A minibinder against Protein yellow

A tryptophan lay among the β-strands of the binding site on Protein yellow, from Obtectomera, offering its broad indole ring to a 63-residue minibinder. All the structures and binding effects described here were computed, and none was measured.

The target sequence, possibly a single domain of the protein, was: MGSNGIVVYSLADDDAWRVENHYFHFDPHAGVYKVGGIDFYWSDGVSSGTLSQPKKDGYCDLYLHPTSSTKQFKMSTKLLRNKNAPKEDIFNGVEIVGDRGPKSQATACDIDPATNTLFYTQVCKNGLGCWNLDKPFNKENTPLILSDCNLMEFPNDVKADRDGNLWILSDRQSRFLYEAMDFDQVNFRVLTAPTNTLIQGTPCDKKGFFSRLSDSMVKVR

The starting binder was: SDEERVYELDEQLRGLDVRGYMILIIRPNPDDEEGRLEVFFVVEYYDPDDGEFKVRVFKLDTD

In silico complex, binder last:
Amino acid sequence: MGSNGIVVYSLADDDAWRVENHYFHFDPHAGVYKVGGIDFYWSDGVSSGTLSQPKKDGYCDLYLHPTSSTKQFKMSTKLLRNKNAPKEDIFNGVEIVGDRGPKSQATACDIDPATNTLFYTQVCKNGLGCWNLDKPFNKENTPLILSDCNLMEFPNDVKADRDGNLWILSDRQSRFLYEAMDFDQVNFRVLTAPTNTLIQGTPCDKKGFFSRLSDSMVKVR
Amino acid sequence: SDEERVYELDEQLRGLDVRGYMILIIRPNPDDEEGRLEVFFVVEYYDPDDGEFKVRVFKLDTD
Repeated sequence: MGSNGIVVYSLADDDAWRVENHYFHFDPHAGVYKVGGIDFYWSDGVSSGTLSQPKKDGYCDLYLHPTSSTKQFKMSTKLLRNKNAPKEDIFNGVEIVGDRGPKSQATACDIDPATNTLFYTQVCKNGLGCWNLDKPFNKENTPLILSDCNLMEFPNDVKADRDGNLWILSDRQSRFLYEAMDFDQVNFRVLTAPTNTLIQGTPCDKKGFFSRLSDSMVKVR
Repeated sequence: SDEERVYELDEQLRGLDVRGYMILIIRPNPDDEEGRLEVFFVVEYYDPDDGEFKVRVFKLDTD
């Protein structure tokens, strides 16, 4: 599979190299999807990644995950930028950040620097998850913050625009691929909202976590 | 902008053999940090009449 590697290109050196790690491979136990009432199987490896703010050593973390996985991974760009990194360092250099739980496949992710929050699609849940990077990666701190079976059927991309807004594409892709598309319905949507609004009252919001606790830590709109 | 919005894009795609799409977010003048971002829906499609892959770009109204 070409899914166990990523390609790094250095503009400065006009040079490229491949970085391989077994964590970039799809997880066979995460290959089953049900979206829009359609069951299908995908074996997709790493398809999404986003960079953290620089750390004290001047390098970022690349947050990445296979599509067919329930786990979040990261790797320092220090290793990625070193074409000659020892194989042992590459093998040991990908960290499991955590596991999002069952049916938690994500088609895309992006970090919003204004909130220091990772947003990721939840394709099997018609929605969007989030995680504040300053908090432990666990069930409490990875809530589903949006779910809508109409507006968010197959959320397939997510981007933070660096002006404090999130942009989400939903495209009903399982219908597009596996059924006849009904062109008299709306199938393709782009949704946008301020990131502060999306995380308010959820564990992804620093100020709202303990002062607005309810019977549920999950906020669904 | 500062509000929730939904854009419906089916009319832009009607009749096309769509092969890919993306959201593209740019600041047209990166030196103007107060300049508004522009957001585009970019579509790749196959044109069977001439056998070529083609691109259409749709600007999303953010005002």

The binder's first strand paired with the target backbone at Val190 and Thr192, and a short helix met target Asn187 and Phe188. Its second and third strands covered the area around the tryptophan, Trp167. Each step made one mutation in the best design so far, called the reference.

The first step, I23L, altered a second-strand isoleucine that rested against target Leu169 and Val190. Carrying I23L, the design was probably a stronger binder, and it became the reference. The leucine kept only Val190, but binder Leu13 and Arg14 now met target Phe183, and binder Val18 reached target Phe176. Moving the side chain's branch point may have let these other parts settle closer.

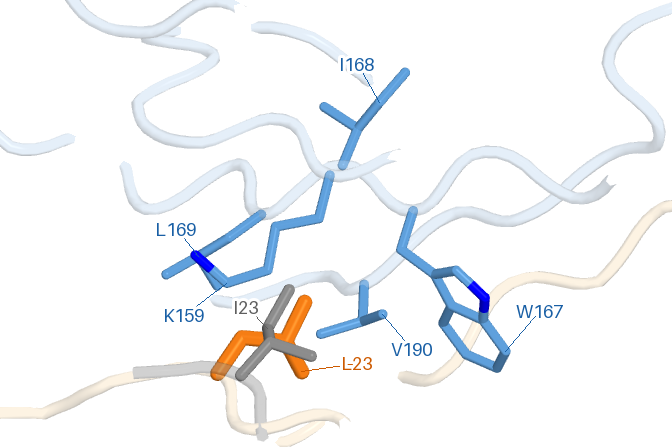
I23L near target Trp167, Leu169 and Val190, with the old side chain in gray, the new one in orange and target residues in blue. In every panel, a dashed line is a polar contact in that particular model; the text counts only contacts that most of the models share.

G35L replaced a loop glycine that had no lasting contact with the target. Given G35L, the variant was expected to fall far short of the reference in binding, and it could not be placed reliably on the target. Glycine allows backbone angles that are costly for leucine, and the loop may have needed them.

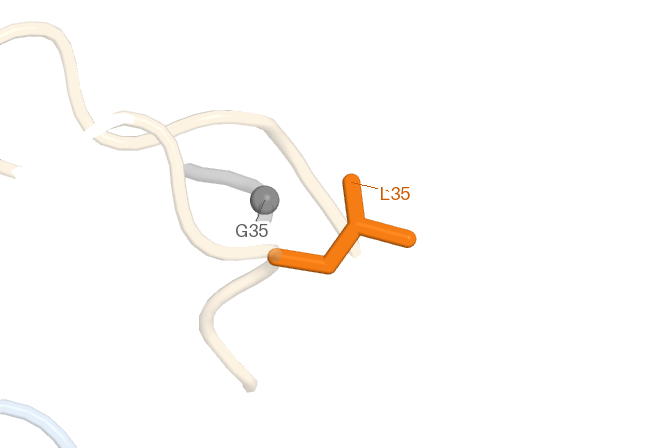
G35L, with the variant laid onto the earlier design's pose and no target residue near enough to draw.

D2N removed the charge from an aspartate near the binder's amino terminus, which hydrogen-bonded to target Asn165 and touched Pro194. Once D2N was introduced, predicted binding became much weaker. The asparagine retained Pro194 but not the hydrogen bond. Binder Leu9 and Arg14 also lost their packing against target Phe188 and Phe183, respectively, and a new salt bridge from binder Glu8 to target Arg189 apparently did not compensate.

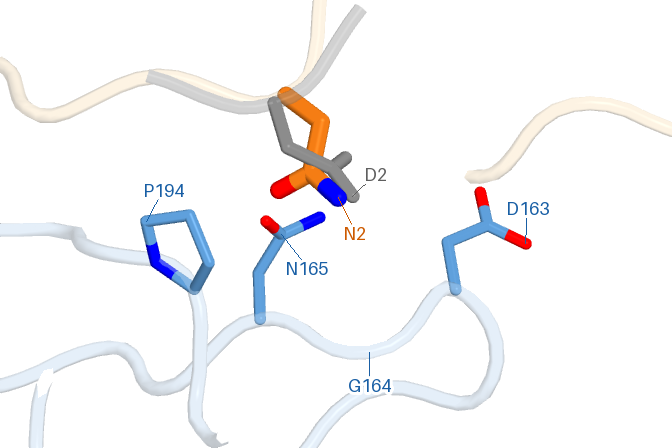
D2N beside target Asp163, Asn165 and Pro194.

R5S shortened a first-strand arginine that lay against target Thr192 and paired with its backbone. Our model suggested that R5S hindered recognition of the target. Serine preserved the pairing and hydrogen-bonded to target Arg221, while binder Glu3 and Glu4 engaged target Lys219. Binder Leu13 lost target Phe183, however, so the polar gains may have come at the expense of hydrophobic packing.

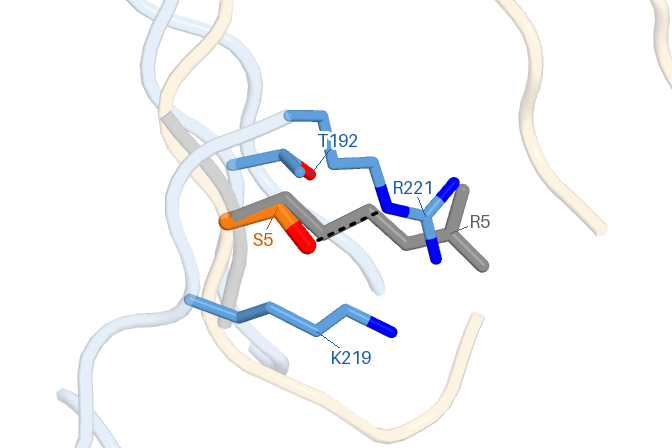
R5S with target Thr192, Lys219 and Arg221.

R27Y changed a second-strand arginine that formed a salt bridge with target Asp163. For binding to the target, R27Y was predicted to be highly detrimental. No dependable bound arrangement emerged. Tyrosine cannot supply a positive charge, which may have helped hold this end of the strand beside the acidic loop.

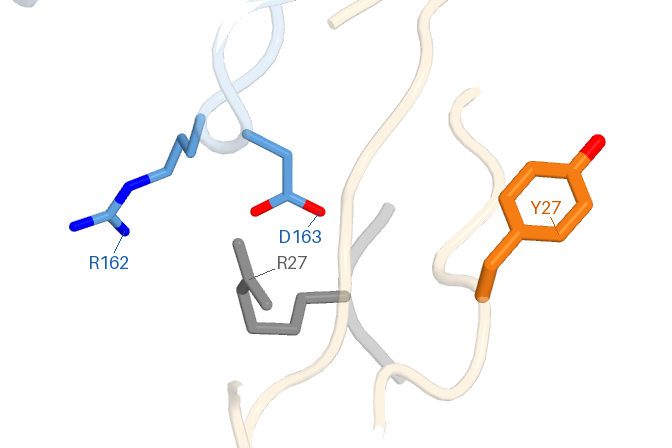
R27Y laid onto the earlier design's pose, near target Arg162 and Asp163.

R5L put a hydrophobic side chain in place of the arginine paired with target Thr192. Carrying R5L, the design was probably a far weaker binder than the reference. Leucine maintained both the backbone pairing and the packing against Thr192, so the contacts did not explain the decline.

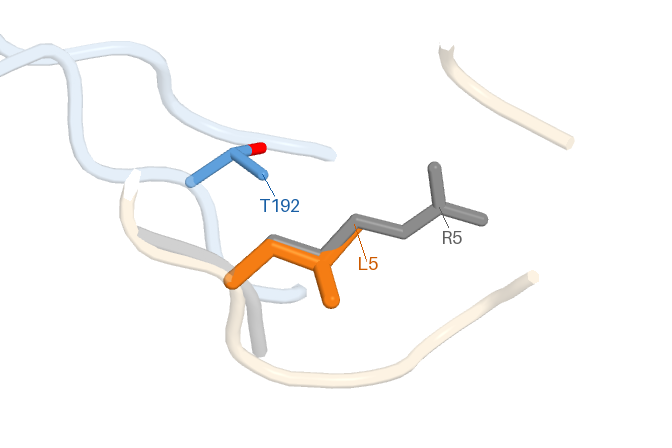
R5L next to target Thr192.

Y21L replaced a second-strand tyrosine that nestled among target Leu169, Asp171, Phe176 and Phe188 and hydrogen-bonded to Asp171. Given Y21L, the variant was expected to surpass the reference in binding, and the mutation was carried forward with I23L. The leucine only grazed target Asn156 and Gln173, and the binder let go of target Phe183. In exchange, the backbone of binder Met22 bonded to target Asn156, binder Val18 met target Phe188, and binder Leu9 met target Arg189. The benefit probably came from a repositioned second strand more than from the leucine's own contacts.

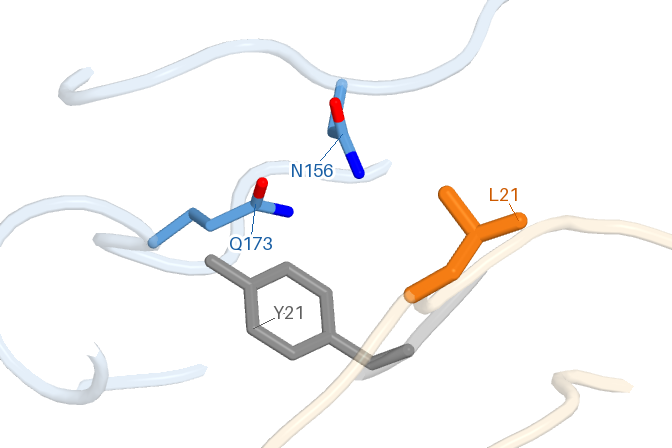
Y21L near target Asn156 and Gln173, with the old binder laid onto the new pose.

R5K conserved the positive charge of the arginine lying against target Thr192. Once R5K was introduced, modelled binding became neither tighter nor weaker, and the reference was retained. Lysine reproduced the backbone pairing and the packing, as might be expected of another long, flexible side chain.

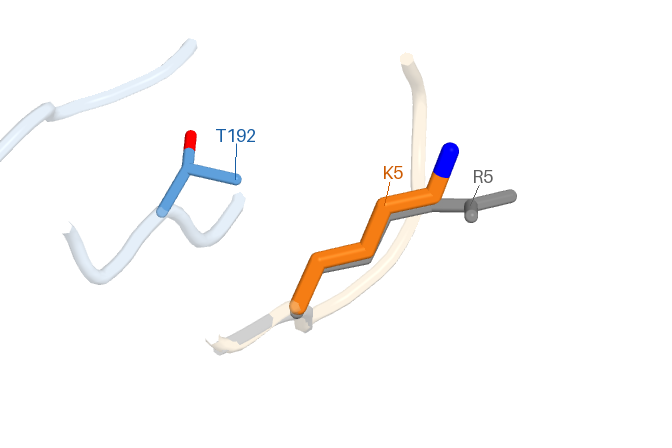
R5K alongside target Thr192.

D10I altered a helix aspartate that touched target Val186 and Asn187 and hydrogen-bonded to the Asn187 side chain and the backbone of Asn187 and Phe188. Our model suggested that D10I severely hindered recognition of the target. The binder's position became uncertain. A carboxylate is well suited to accepting hydrogen bonds from backbone amides, and isoleucine presumably left those groups without a partner.

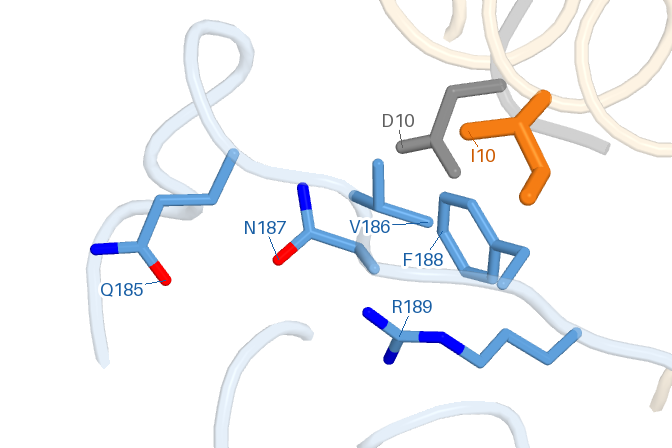
D10I laid onto the earlier design's pose, by target Val186, Asn187 and Phe188.

E33P placed proline at a loop glutamate that made no persistent contact with the target. For binding, E33P was predicted to be about neutral, and it was not kept. The proline also stayed clear of the interface, and the loop seemed to tolerate its restricted backbone.

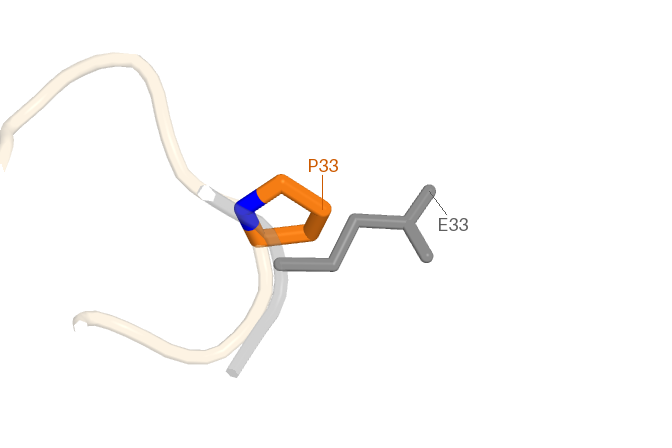
E33P, with no target residue close enough to be shown.

R5I introduced a β-branched residue where arginine paired with and leaned on target Thr192. Carrying R5I, the design probably bound much as the reference did. Isoleucine kept both interactions, although the bond between binder Met22 and target Asn156 disappeared. Its preference for β-strands brought no evident advantage.

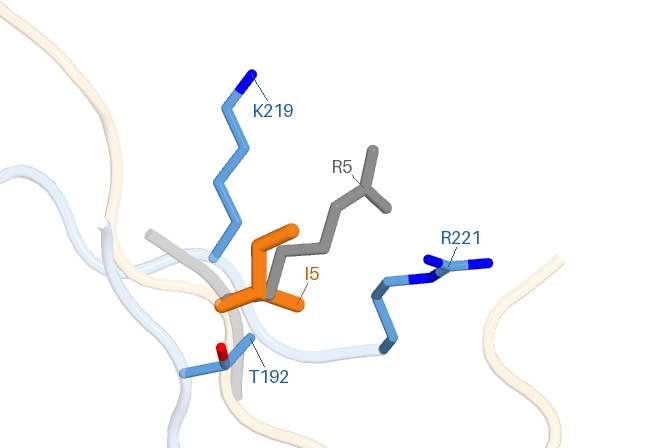
R5I with target Thr192, Lys219 and Arg221.

D10F substituted an aromatic ring for the helix aspartate bonded to target Asn187 and Phe188. Given D10F, the variant was expected to fall well below the reference in binding, and no trustworthy complex was obtained. As with isoleucine, hydrophobic bulk appeared unable to replace the aspartate's hydrogen bonds.

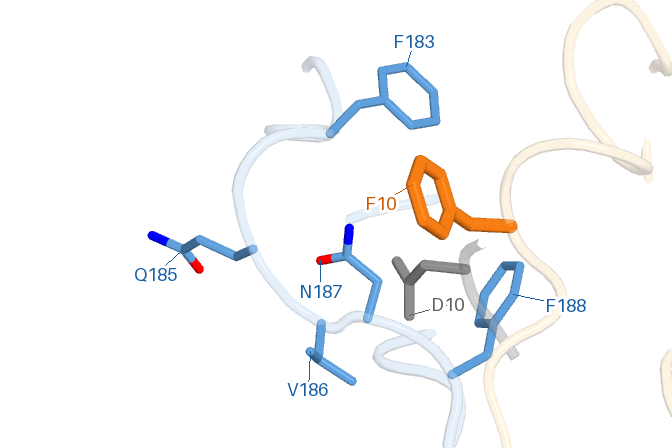
D10F near target Phe183, Val186, Asn187 and Phe188.

L13H changed a helix leucine that sat against target Phe188. Once L13H was introduced, the design became a much weaker binder in the prediction. Histidine still touched Phe188, while binder Met22 lost its bond to target Asn156. That bond had also vanished with R5I at little cost, so the likelier cause was a polar imidazole pressed against a hydrophobic ring.

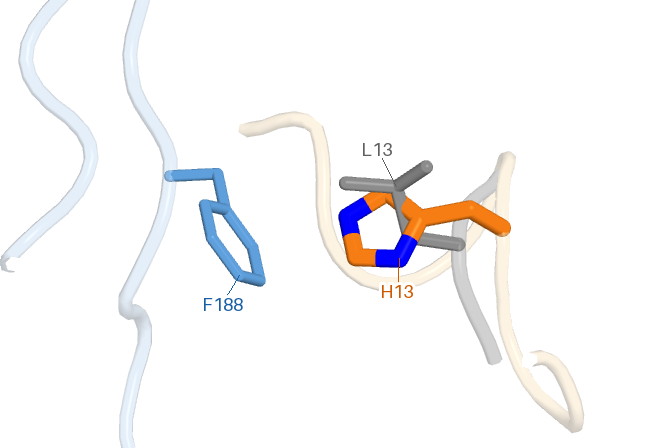
L13H against target Phe188.

R5S was then made in the reference containing Y21L, where the arginine still paired with and touched target Thr192. Our model suggested that R5S now had little effect on recognition, and it was not adopted. Serine kept only the backbone pairing. Elsewhere, binder Asp10 and Arg14 gained target Phe183, binder Leu21 displaced Met22 at target Leu169, and the Met22 bond to target Asn156 and the Leu9 contact with target Arg189 lapsed. These changes may have roughly cancelled.

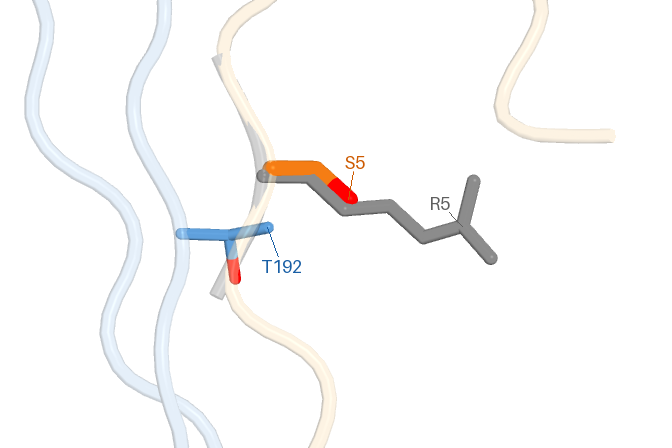
R5S beside target Thr192.

L23R replaced the second-strand leucine, which by now lay against target Asp157 instead of Val190. For binding to the target, L23R was predicted to be beneficial, and it joined Y21L in the reference. Arginine stayed against Asp157 and hydrogen-bonded to the backbone of target Asn156, while binder Met22 gave up its bond to Asn156 and binder Ile26 left target Lys159. A cationic hydrogen-bond donor probably suited these acidic, polar surroundings better than leucine.

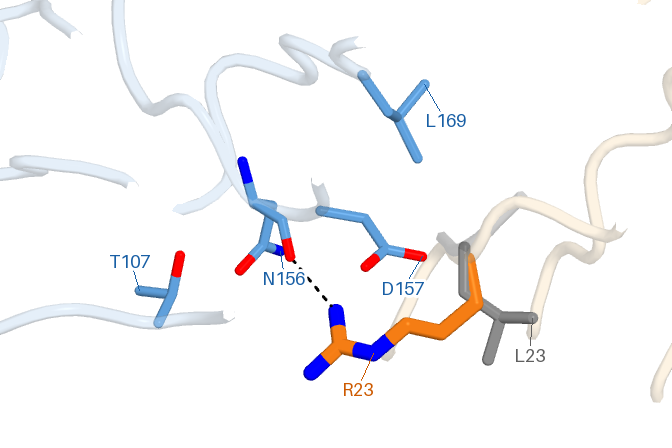
L23R among target Thr107, Asn156, Asp157 and Leu169.

D2N was revisited in this reference, where the aspartate merely brushed target Pro194. Carrying D2N, the design was probably no different in binding, and the aspartate stayed. The asparagine rested against Pro194. This time there was no hydrogen bond to target Asn165 to lose, which may explain the contrast with the earlier step.

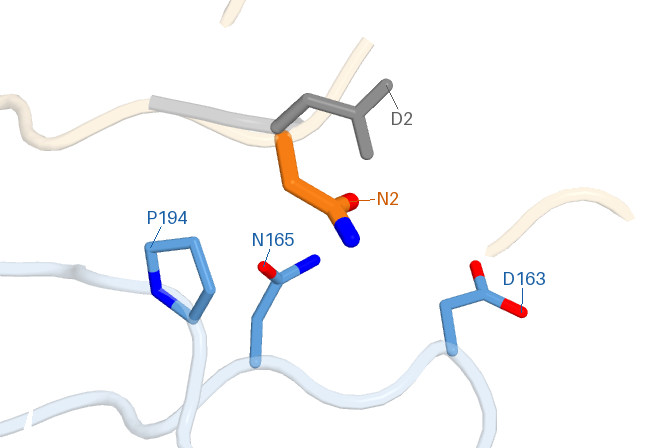
D2N with target Asp163, Asn165 and Pro194.

Y7N removed a first-strand ring that lay against target Trp167 and Val190, at a position whose backbone also paired with Val190. Given Y7N, the variant was expected to fall far short of the reference in binding. Asparagine held the pairing but lost the packing. Binder Leu9 also withdrew from target Arg189 and Val190, and binder Val18 from target Phe188, while contacts formed with target Phe183 and Phe176. A small amide probably could not cover the hydrophobic surface as tyrosine had.

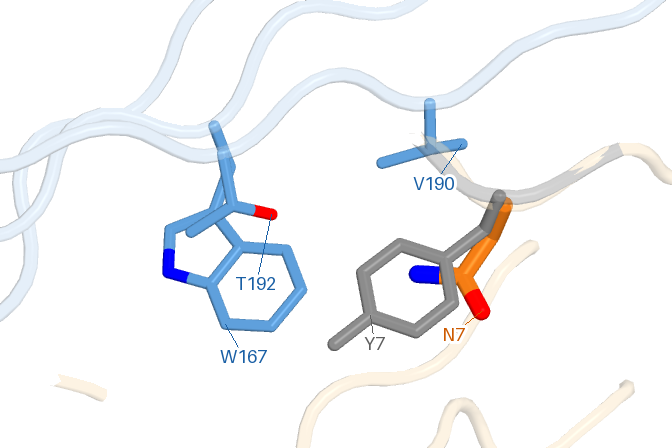
Y7N near target Trp167, Val190 and Thr192.

M22P altered a second-strand methionine in contact with target Leu169, Asp171 and Phe188. Once M22P was introduced, computed binding became weaker. Proline touched the same residues, binder Leu21 gained target Gln173 and Phe176, and binder Glu8 formed a salt bridge with target Arg189. However, binder Val6 and Leu9 lost Arg189, and Leu9 also lost target Val190. Proline fits β-strands poorly and may have distorted the surrounding packing.

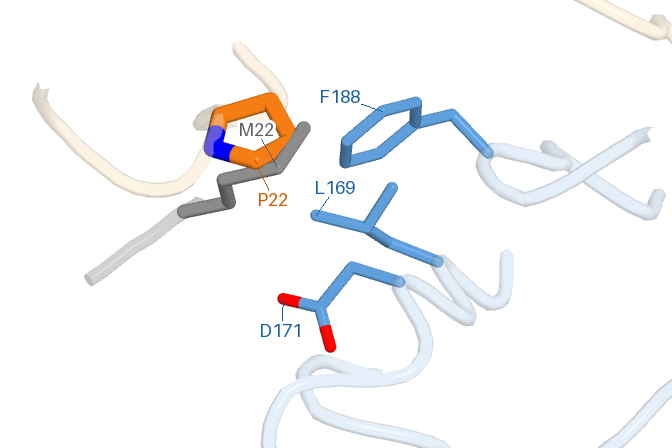
M22P with target Leu169, Asp171 and Phe188.

The best design overall came from the L23R step. It differed from the start by Y21L and I23R and was predicted to bind far better, with a confidently modelled interface.

Its sequence was: SDEERVYELDEQLRGLDVRGLMRLIIRPNPDDEEGRLEVFFVVEYYDPDDGEFKVRVFKLDTD

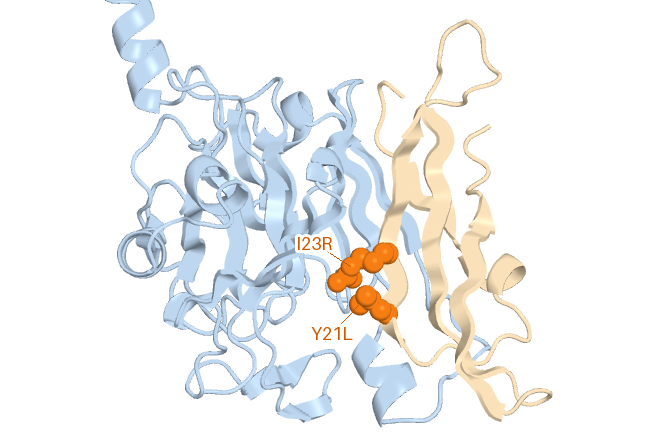
The whole final complex, with the target in pale blue, the binder in pale orange and the side chains that differ from the start as orange spheres.

Taken together, the predictions favored a binder whose backbone paired with target Thr192, Val190 and Phe188 through positions 5, 7 and 9. Around that pairing they favored an aromatic side chain at binder position 7 against target Trp167 and Val190, an aspartate at position 10 to hydrogen-bond with target Asn187 and Phe188, and an aliphatic residue at position 13 against Phe188.

In the favored pose, the binder's second strand appeared to have slid by one residue, so that Met22, Leu24 and Ile26 covered much of the surface first occupied by positions 21, 23 and 25. This arrangement kept hydrophobic side chains over target Leu169 and Trp167, with leucine preferred to tyrosine at binder position 21 and arginine at position 23 beside target Asn156 and Asp157.

The predictions disfavored hydrophobic replacements for binder Asp10, asparagine at position 7, histidine at 13, proline at 22 and, in the earlier pose, leucine at 35 and tyrosine at 27. Binder positions 2 and 5 were sensitive in that earlier pose and tolerated the mutations tried later, so the side chain favored at a position depended on how the rest of the binder sat on the target.